The target is the RNA-binding protein KhpA from Actinomycetota.

Target sequence: MSEEDLASEDSANQQDPAGSGARPVQATAVLEHIARSLVETPDSVRVEVVDGPSHPRLNLYVAQGDMGRIIGKRGRMASAIRIVTRAAAARDGVEIDVEFVD

Starting minibinder: NEELEKEKKKYVEKYKEALKIFEKIFKRIIKNNRGNPRDRDEFKKRVLKKFKKAKKEIEEIIEEYAEEEDD

The two are predicted to dock like this:
Amino acid sequence: MSEEDLASEDSANQQDPAGSGARPVQATAVLEHIARSLVETPDSVRVEVVDGPSHPRLNLYVAQGDMGRIIGKRGRMASAIRIVTRAAAARDGVEIDVEFVD
Amino acid sequence: NEELEKEKKKYVEKYKEALKIFEKIFKRIIKNNRGNPRDRDEFKKRVLKKFKKAKKEIEEIIEEYAEEEDD
């Protein structure tokens, strides 16, 4: 998906949300993209957006055995993923949490 | 052990690729800013700070694998 395609397709259909909840579209795409690059089974990567107590939560699911690659030594890769995903969510106009689901 | 070294090399390559992805994402985030100029500048500064932190975390993982090879 190129940046030109995103701008071209979204410009005519872009309308303000009702204000009840911006969708974390870029954050979801970012999380999926990174996870797929790290795991052995990219086709099993799924991101689920659910309501949380304070703001939406992105639940990442991966194939059994792949979560260690997502978390990394001492959790450092997971920390990096959360940082970048939250930055993308800020561009979406929303605060989010990331949960790595076993 | 030969199989262990192959697995370490595979992880190092995947983490290096992740750095490239993070750089592309960072560039896209700062390029597609919306809002007034002041808010965009503050957003860019926050994103840059977060990107540097994330990059450092990944570099430390790669460095830890390299230290194990220095034997």

Every structure and binding outcome here is an in silico prediction, drawn from a model rather than from measurement.

Round 1. Should we expect K14H+F22H in the binder to leave binding intact, or change it?

Prediction: Change it, for the worse. Both substitutions put histidine into helix 1, replacing a charged lysine and a hydrophobic phenylalanine. Neither the starting design nor the variant docks in a reliable way, so contacts cannot explain the drop. The starting design remains the baseline.

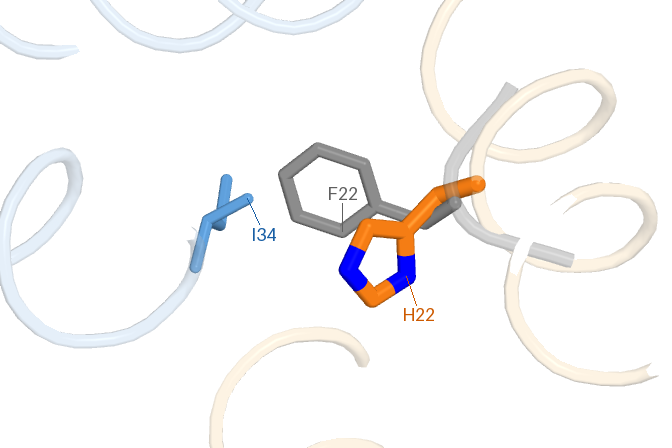
F22H near target I34, with the old binder laid onto the new pose, the old side chain in gray, the new in orange and the target in blue. Only one of the repeated predictions is pictured each time, with dashes for its possible hydrogen bonds; the discussion ignores those that don't recur across predictions.

Round 2. Which binds the target more strongly, E7Q or the baseline?

Prediction: Neither; they look equivalent. The substitution removes a negative charge early in helix 1. The glutamine only grazes target R69, probably too lightly to matter, and is not kept.

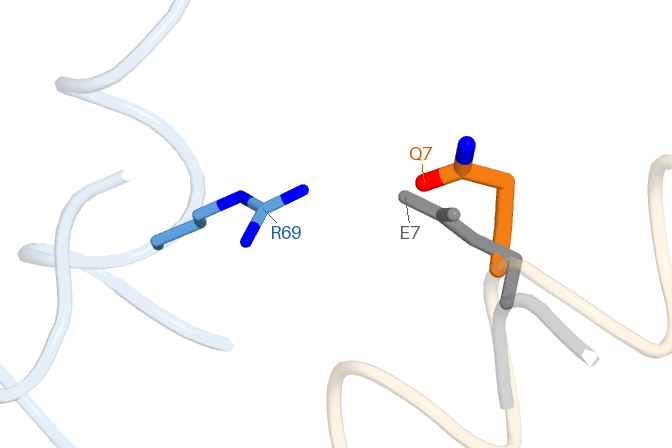
E7Q beside target R69.

Round 3. Is Y15Q+F43E a gain, a loss or neutral for binding?

Prediction: A loss. An aromatic ring on each binder helix gives way to a polar or charged side chain. Shedding hydrophobic surface may hurt, but the variant's placement is too uncertain to tell, and the baseline stands.

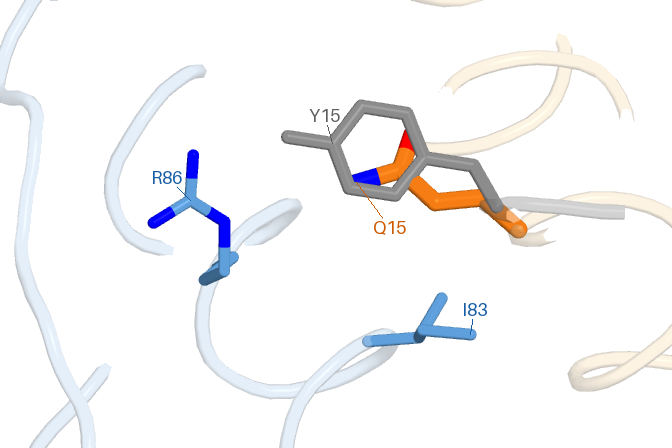
Y15Q with target I83 and R86, the old binder laid onto the new pose.

Round 4. Does V12I change binding or leave it intact?

Prediction: It leaves it intact. The slightly larger helix 1 side chain finds no lasting contact with the target, so its extra carbon seems to have nothing to do. V12 stays.

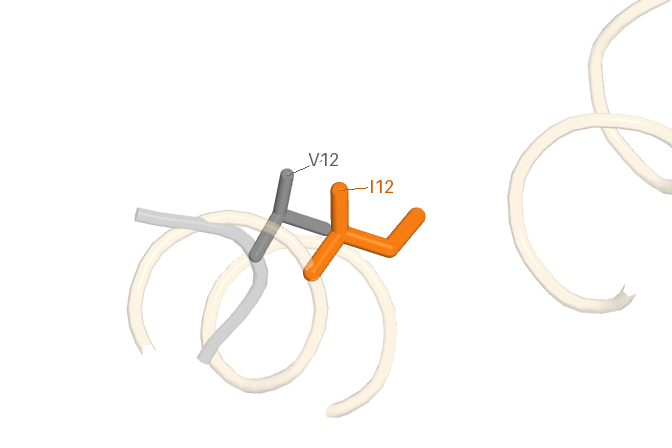
V12I, with no target residue close enough to draw.

Round 5. How does I61L rank against the baseline?

Prediction: The variant appears far stronger. The binder now has a well-defined pose, with L61 on helix 2 resting against target G72, K73, R76 and M77. Leucine and isoleucine are the same size, but leucine branches farther from the backbone and suits helices better. That shape may fit the surface formed by glycine, methionine and the hydrocarbon stems of the two basic residues. I61L becomes the baseline.

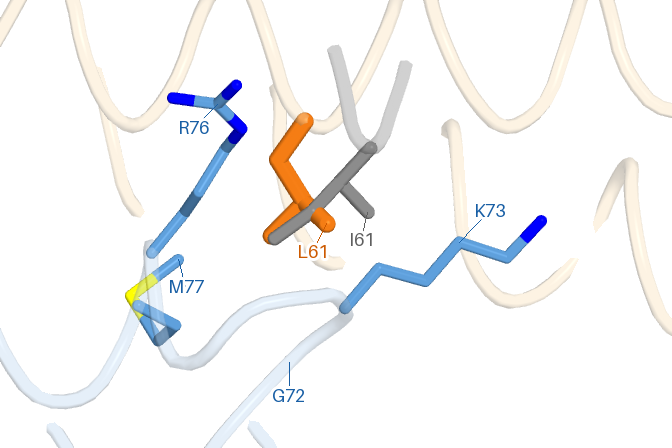
I61L among target G72, K73, R76 and M77.

Round 6. Would you label E57R a gain, a loss or neutral?

Prediction: A large loss. On helix 2, E57 lies against target R76 and S79 and forms a salt bridge with R76. Arginine keeps the S79 contact and adds a hydrogen bond there, but loses R76 entirely. The likely cost is replacing an attractive charge pair with two positive charges, so E57 stays.

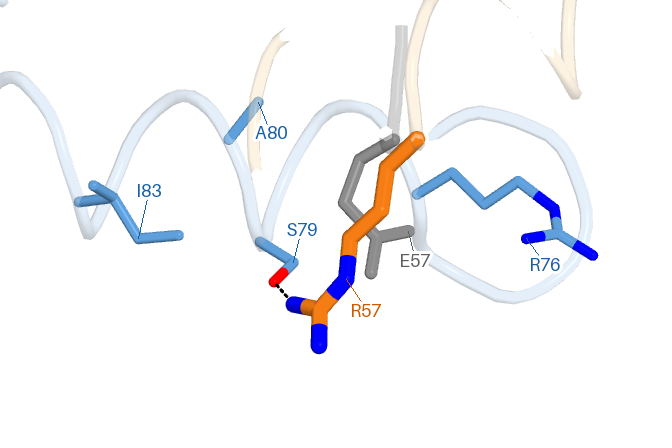
E57R near target R76, S79, A80 and I83.

Round 7. Should we expect L61F to preserve binding or alter it?

Prediction: Alter it, for the worse. Phenylalanine touches the same four target residues as leucine, but binder E57 no longer packs against target R76 and S79, nor binder E64 against R76. Binder Y11 gains packing and a hydrogen bond with target E40, apparently too little to compensate. The ring may be bulky enough to displace its helix 2 neighbors. L61 is retained.

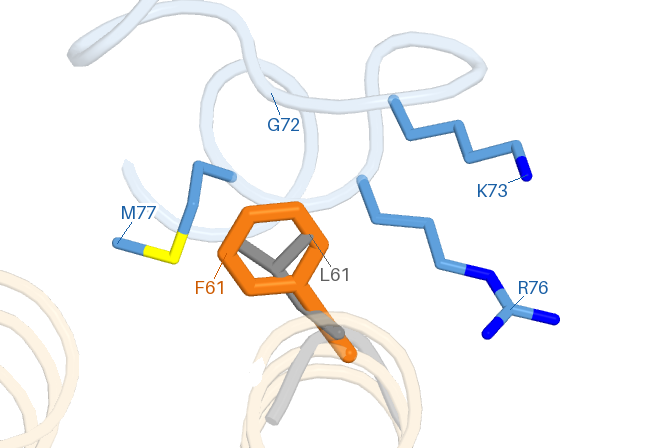
L61F against target G72, K73, R76 and M77.

Round 8. Which is the stronger binder, I25V+K31I or the baseline?

Prediction: The baseline binds more strongly, and stays. On helix 1, I25 reaches a hydrophobic cluster of target V30, I34 and V84, while the shorter valine misses I34. Binder E57 also loses its packing on target S79. Position 31 has no consistent target contact with either side chain, so looser packing at 25 is the likelier cause, though the pair is not separated.

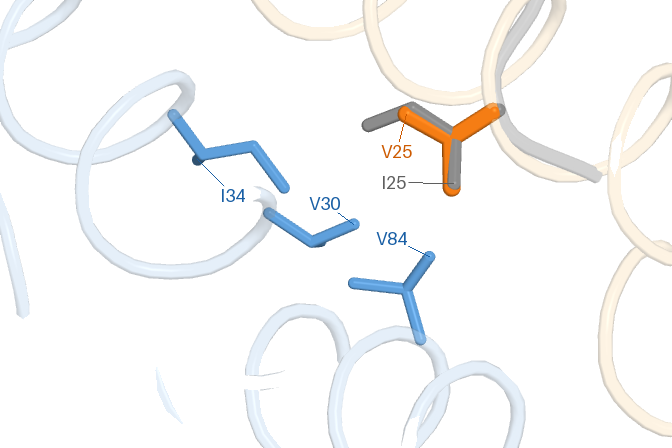
I25V beside target V30, I34 and V84.

Round 9. Does F26N count as a gain, a loss or neutral?

Prediction: A large loss. F26 on helix 1 rests on target V84, and with asparagine there the binder no longer has a dependable pose. A small polar amide is probably a poor cover for this hydrophobic surface. F26 stays.

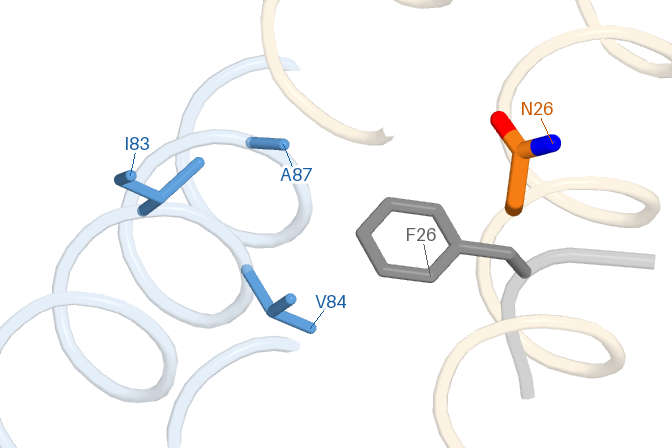
F26N near target I83, V84 and A87.

Round 10. Will R38Y+E64W leave binding as it is, or change it?

Prediction: Change it, much for the worse. Both sit on helix 2, where position 38 stays clear of the target before and after. E64 forms salt bridges with target R74 and R76 and packs on R76, whereas tryptophan only leans on target K73. Binder Y65 and E68 also lose their packing and salt bridge, respectively, with K73. Disruption along this basic patch is a plausible cause, although R38Y may contribute. Neither is kept.

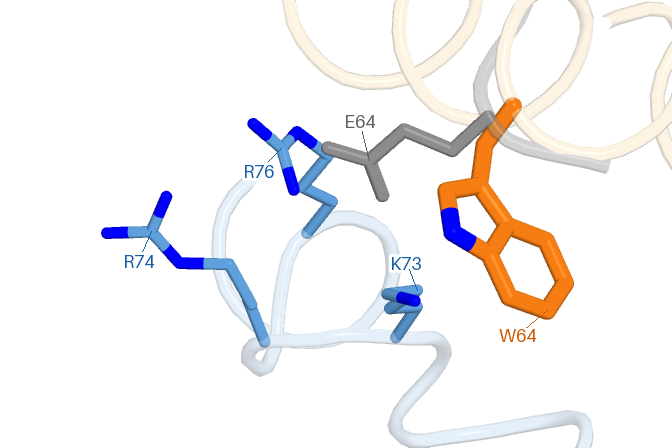
E64W beside target K73, R74 and R76.

Round 11. Which ranks higher for binding, N33A+K50D or the baseline?

Prediction: The variant appears stronger. In the binder's loop, N33 only brushes target R91, and alanine gives up that touch, while neighboring binder R34 gains a salt bridge with target D92. On helix 2, position 50 packs on target I83 as either lysine or aspartate. The new bridge may help, as may a less positive binder facing a basic surface, but neither substitution can be credited alone. Both join the baseline.

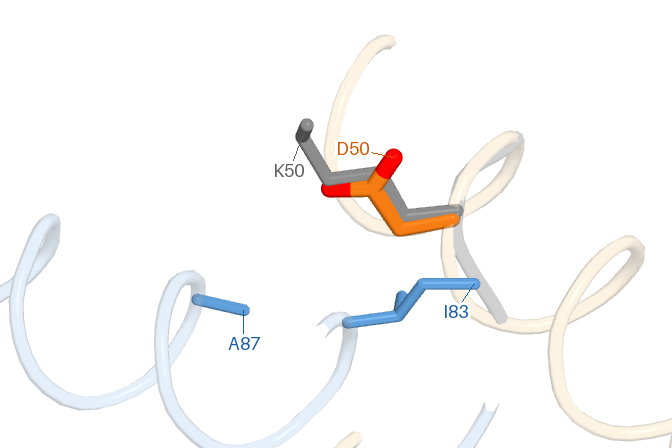
K50D near target I83 and A87.

Round 12. Is Y11L+F22I best labelled a gain, a loss or neutral?

Prediction: A gain. Two helix 1 aromatics become smaller aliphatic residues. L11 still packs on target R69 but lacks tyrosine's hydrogen bonds to target E40 and R69. I22 keeps target I34 and V84 while giving up phenylalanine's contacts with M77, A80 and I81. These lost contacts do not explain the improvement, though smaller hydrophobic side chains might let the helix seat more comfortably. Both substitutions are carried forward.

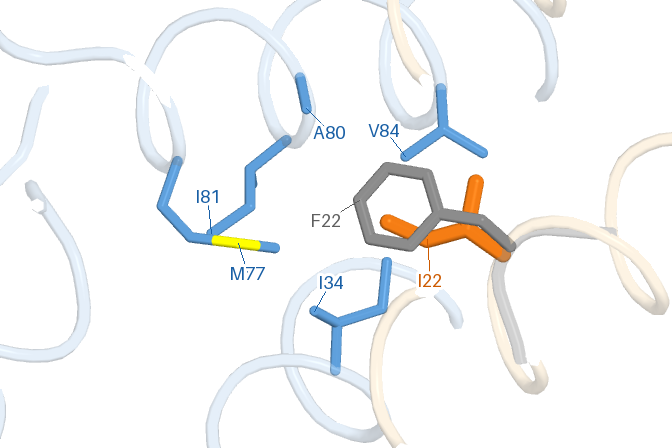
F22I among target I34, M77, A80, I81 and V84.

Round 13. Should we expect binding to hold steady with Y15R+L61K, or to change?

Prediction: It changes, much for the worse. Y15 on helix 1 packs against target L38 and M77 and hydrogen bonds to the backbone of target R69, while L61 covers M77 from helix 2. With both replaced, no reliable pose remains. The pair probably strips away hydrophobic packing while bringing positive charge near target R69, K73 and R76. Their shares of the loss are unknown, and the baseline stands.

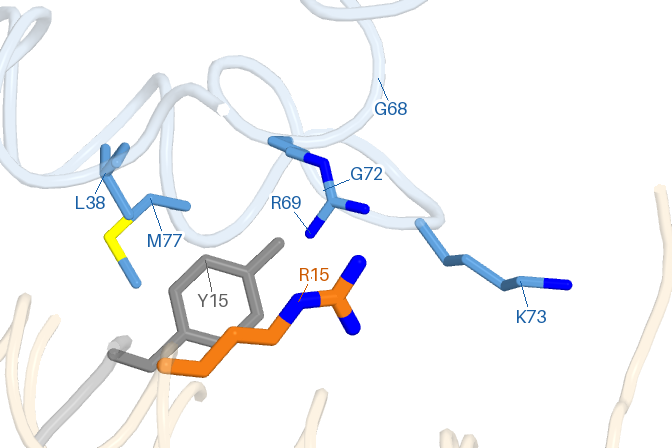
Y15R near target L38, R69, K73 and M77.

Round 14. Which binds more strongly, R46Q+E68D or the baseline?

Prediction: Neither; they look equivalent. On helix 2, position 46 does not engage the target as arginine or glutamine, and the shorter aspartate at 68 keeps the salt bridge with target K73. The baseline is unchanged.

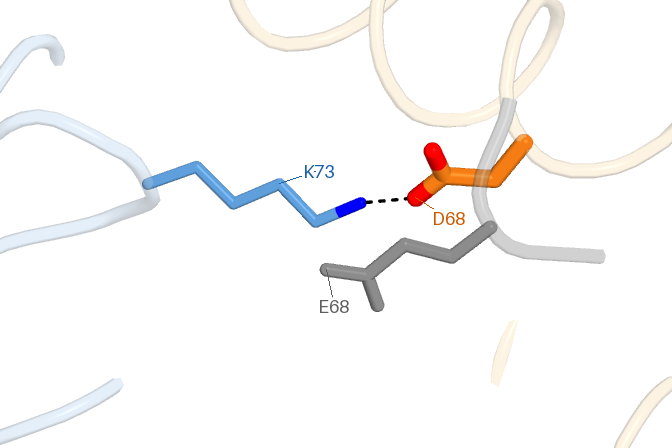
E68D beside target K73.

Round 15. Is E68D on its own a gain, a loss or neutral?

Prediction: Neutral. This time the aspartate has no stable link to target K73, and binder E64 loses its packing on target R76. With a similar outcome whether or not it forms, the bridge at the end of helix 2 seems dispensable. E68 stays.

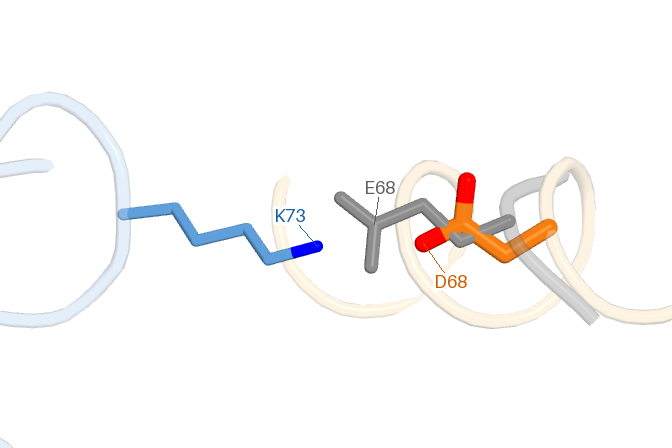
E68D and target K73, with the old binder laid onto the new pose.

Round 16. Does I58V+E60L shift binding or leave it intact?

Prediction: It leaves it intact. On helix 2, valine at 58 keeps target M77 but loses A80, and leucine at 60 still lies against target R76 without glutamate's salt bridge. Binder I22 also slips off target I34. These losses seem tolerable, unless the two substitutions offset each other. Neither is adopted.

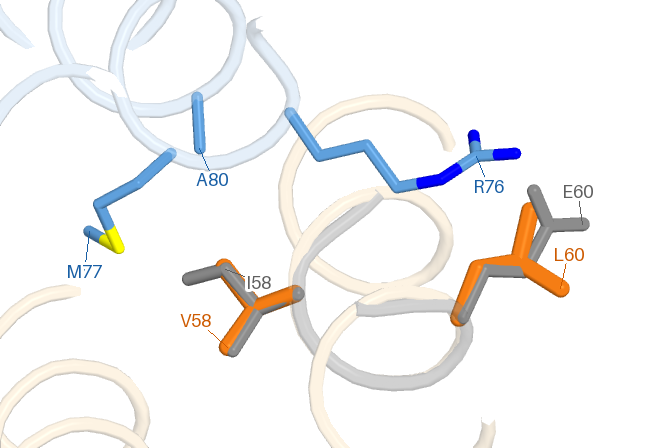
I58V+E60L near target R76, M77 and A80.

Round 17. How does N32A+E60L compare with the baseline?

Prediction: They look equivalent, and the baseline stays. At the end of helix 1, alanine still packs on target R91 but loses the backbone hydrogen bond that N32 makes with it. L60 again keeps target R76 without a salt bridge. Binder F26 gains target A87, while binder R34 loses its bridge to target D92 and binder F43 its contact with target A90. Two neutral results with E60L suggest that charge matters less at 60 than packing does.

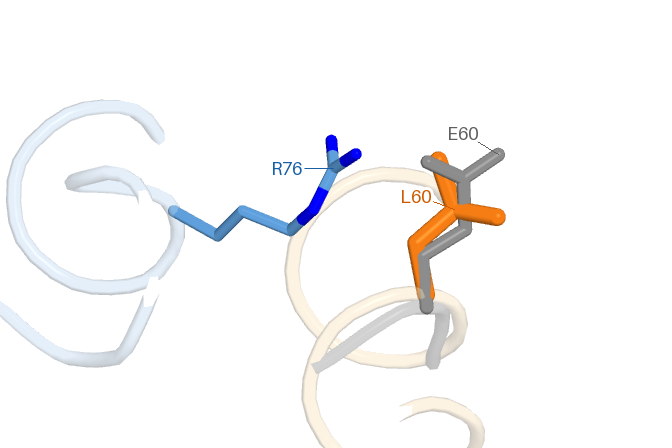
E60L beside target R76.

The best design overall comes from round 12 and carries Y11L+F22I+N33A+K50D+I61L. It is predicted to bind far more strongly than the start, through a confidently modelled interface.

Final sequence: NEELEKEKKKLVEKYKEALKIIEKIFKRIIKNARGNPRDRDEFKKRVLKDFKKAKKEIEELIEEYAEEEDD

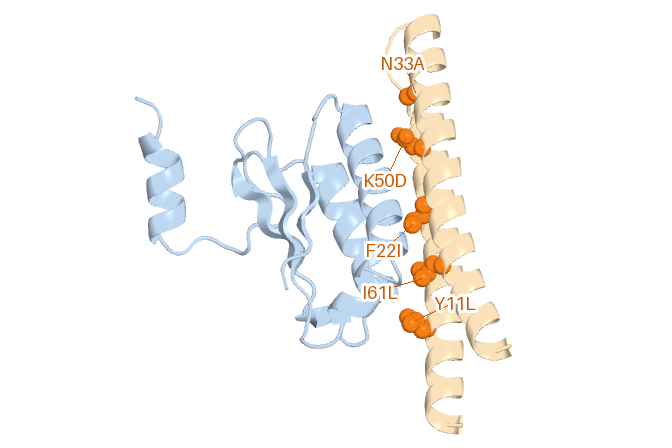
The final complex, with the target pale blue, the binder pale orange and the side chains that differ from the start as orange spheres.

The predictions favor a binder that covers the target's hydrophobic helical face with well-fitted nonpolar side chains. On binder helix 1, Y15 covers target L38 and M77, I22 and I25 share target I34 and V84, and F26 lies on target I83 and V84. On helix 2, leucine is the best residue tried at 61, against target G72, K73, R76 and M77. Bigger is not always better: phenylalanine at 61 fares worse, and aliphatic residues at 11 and 22 together outperform the aromatics.

Beside that face, the predictions favor acidic binder residues opposite the target's basic patch, most clearly E57 and probably E64, both paired with target R76. The salt bridges from binder positions 60 and 68 appear optional, and A33 with D50 is favored as a pair.

The changes to avoid, by these predictions, are a positive charge at binder position 57 and a small polar residue at 26. Evidence from paired substitutions also argues against polar or charged replacements at 15, 22 and 61, a shorter side chain at 25, and tryptophan at 64.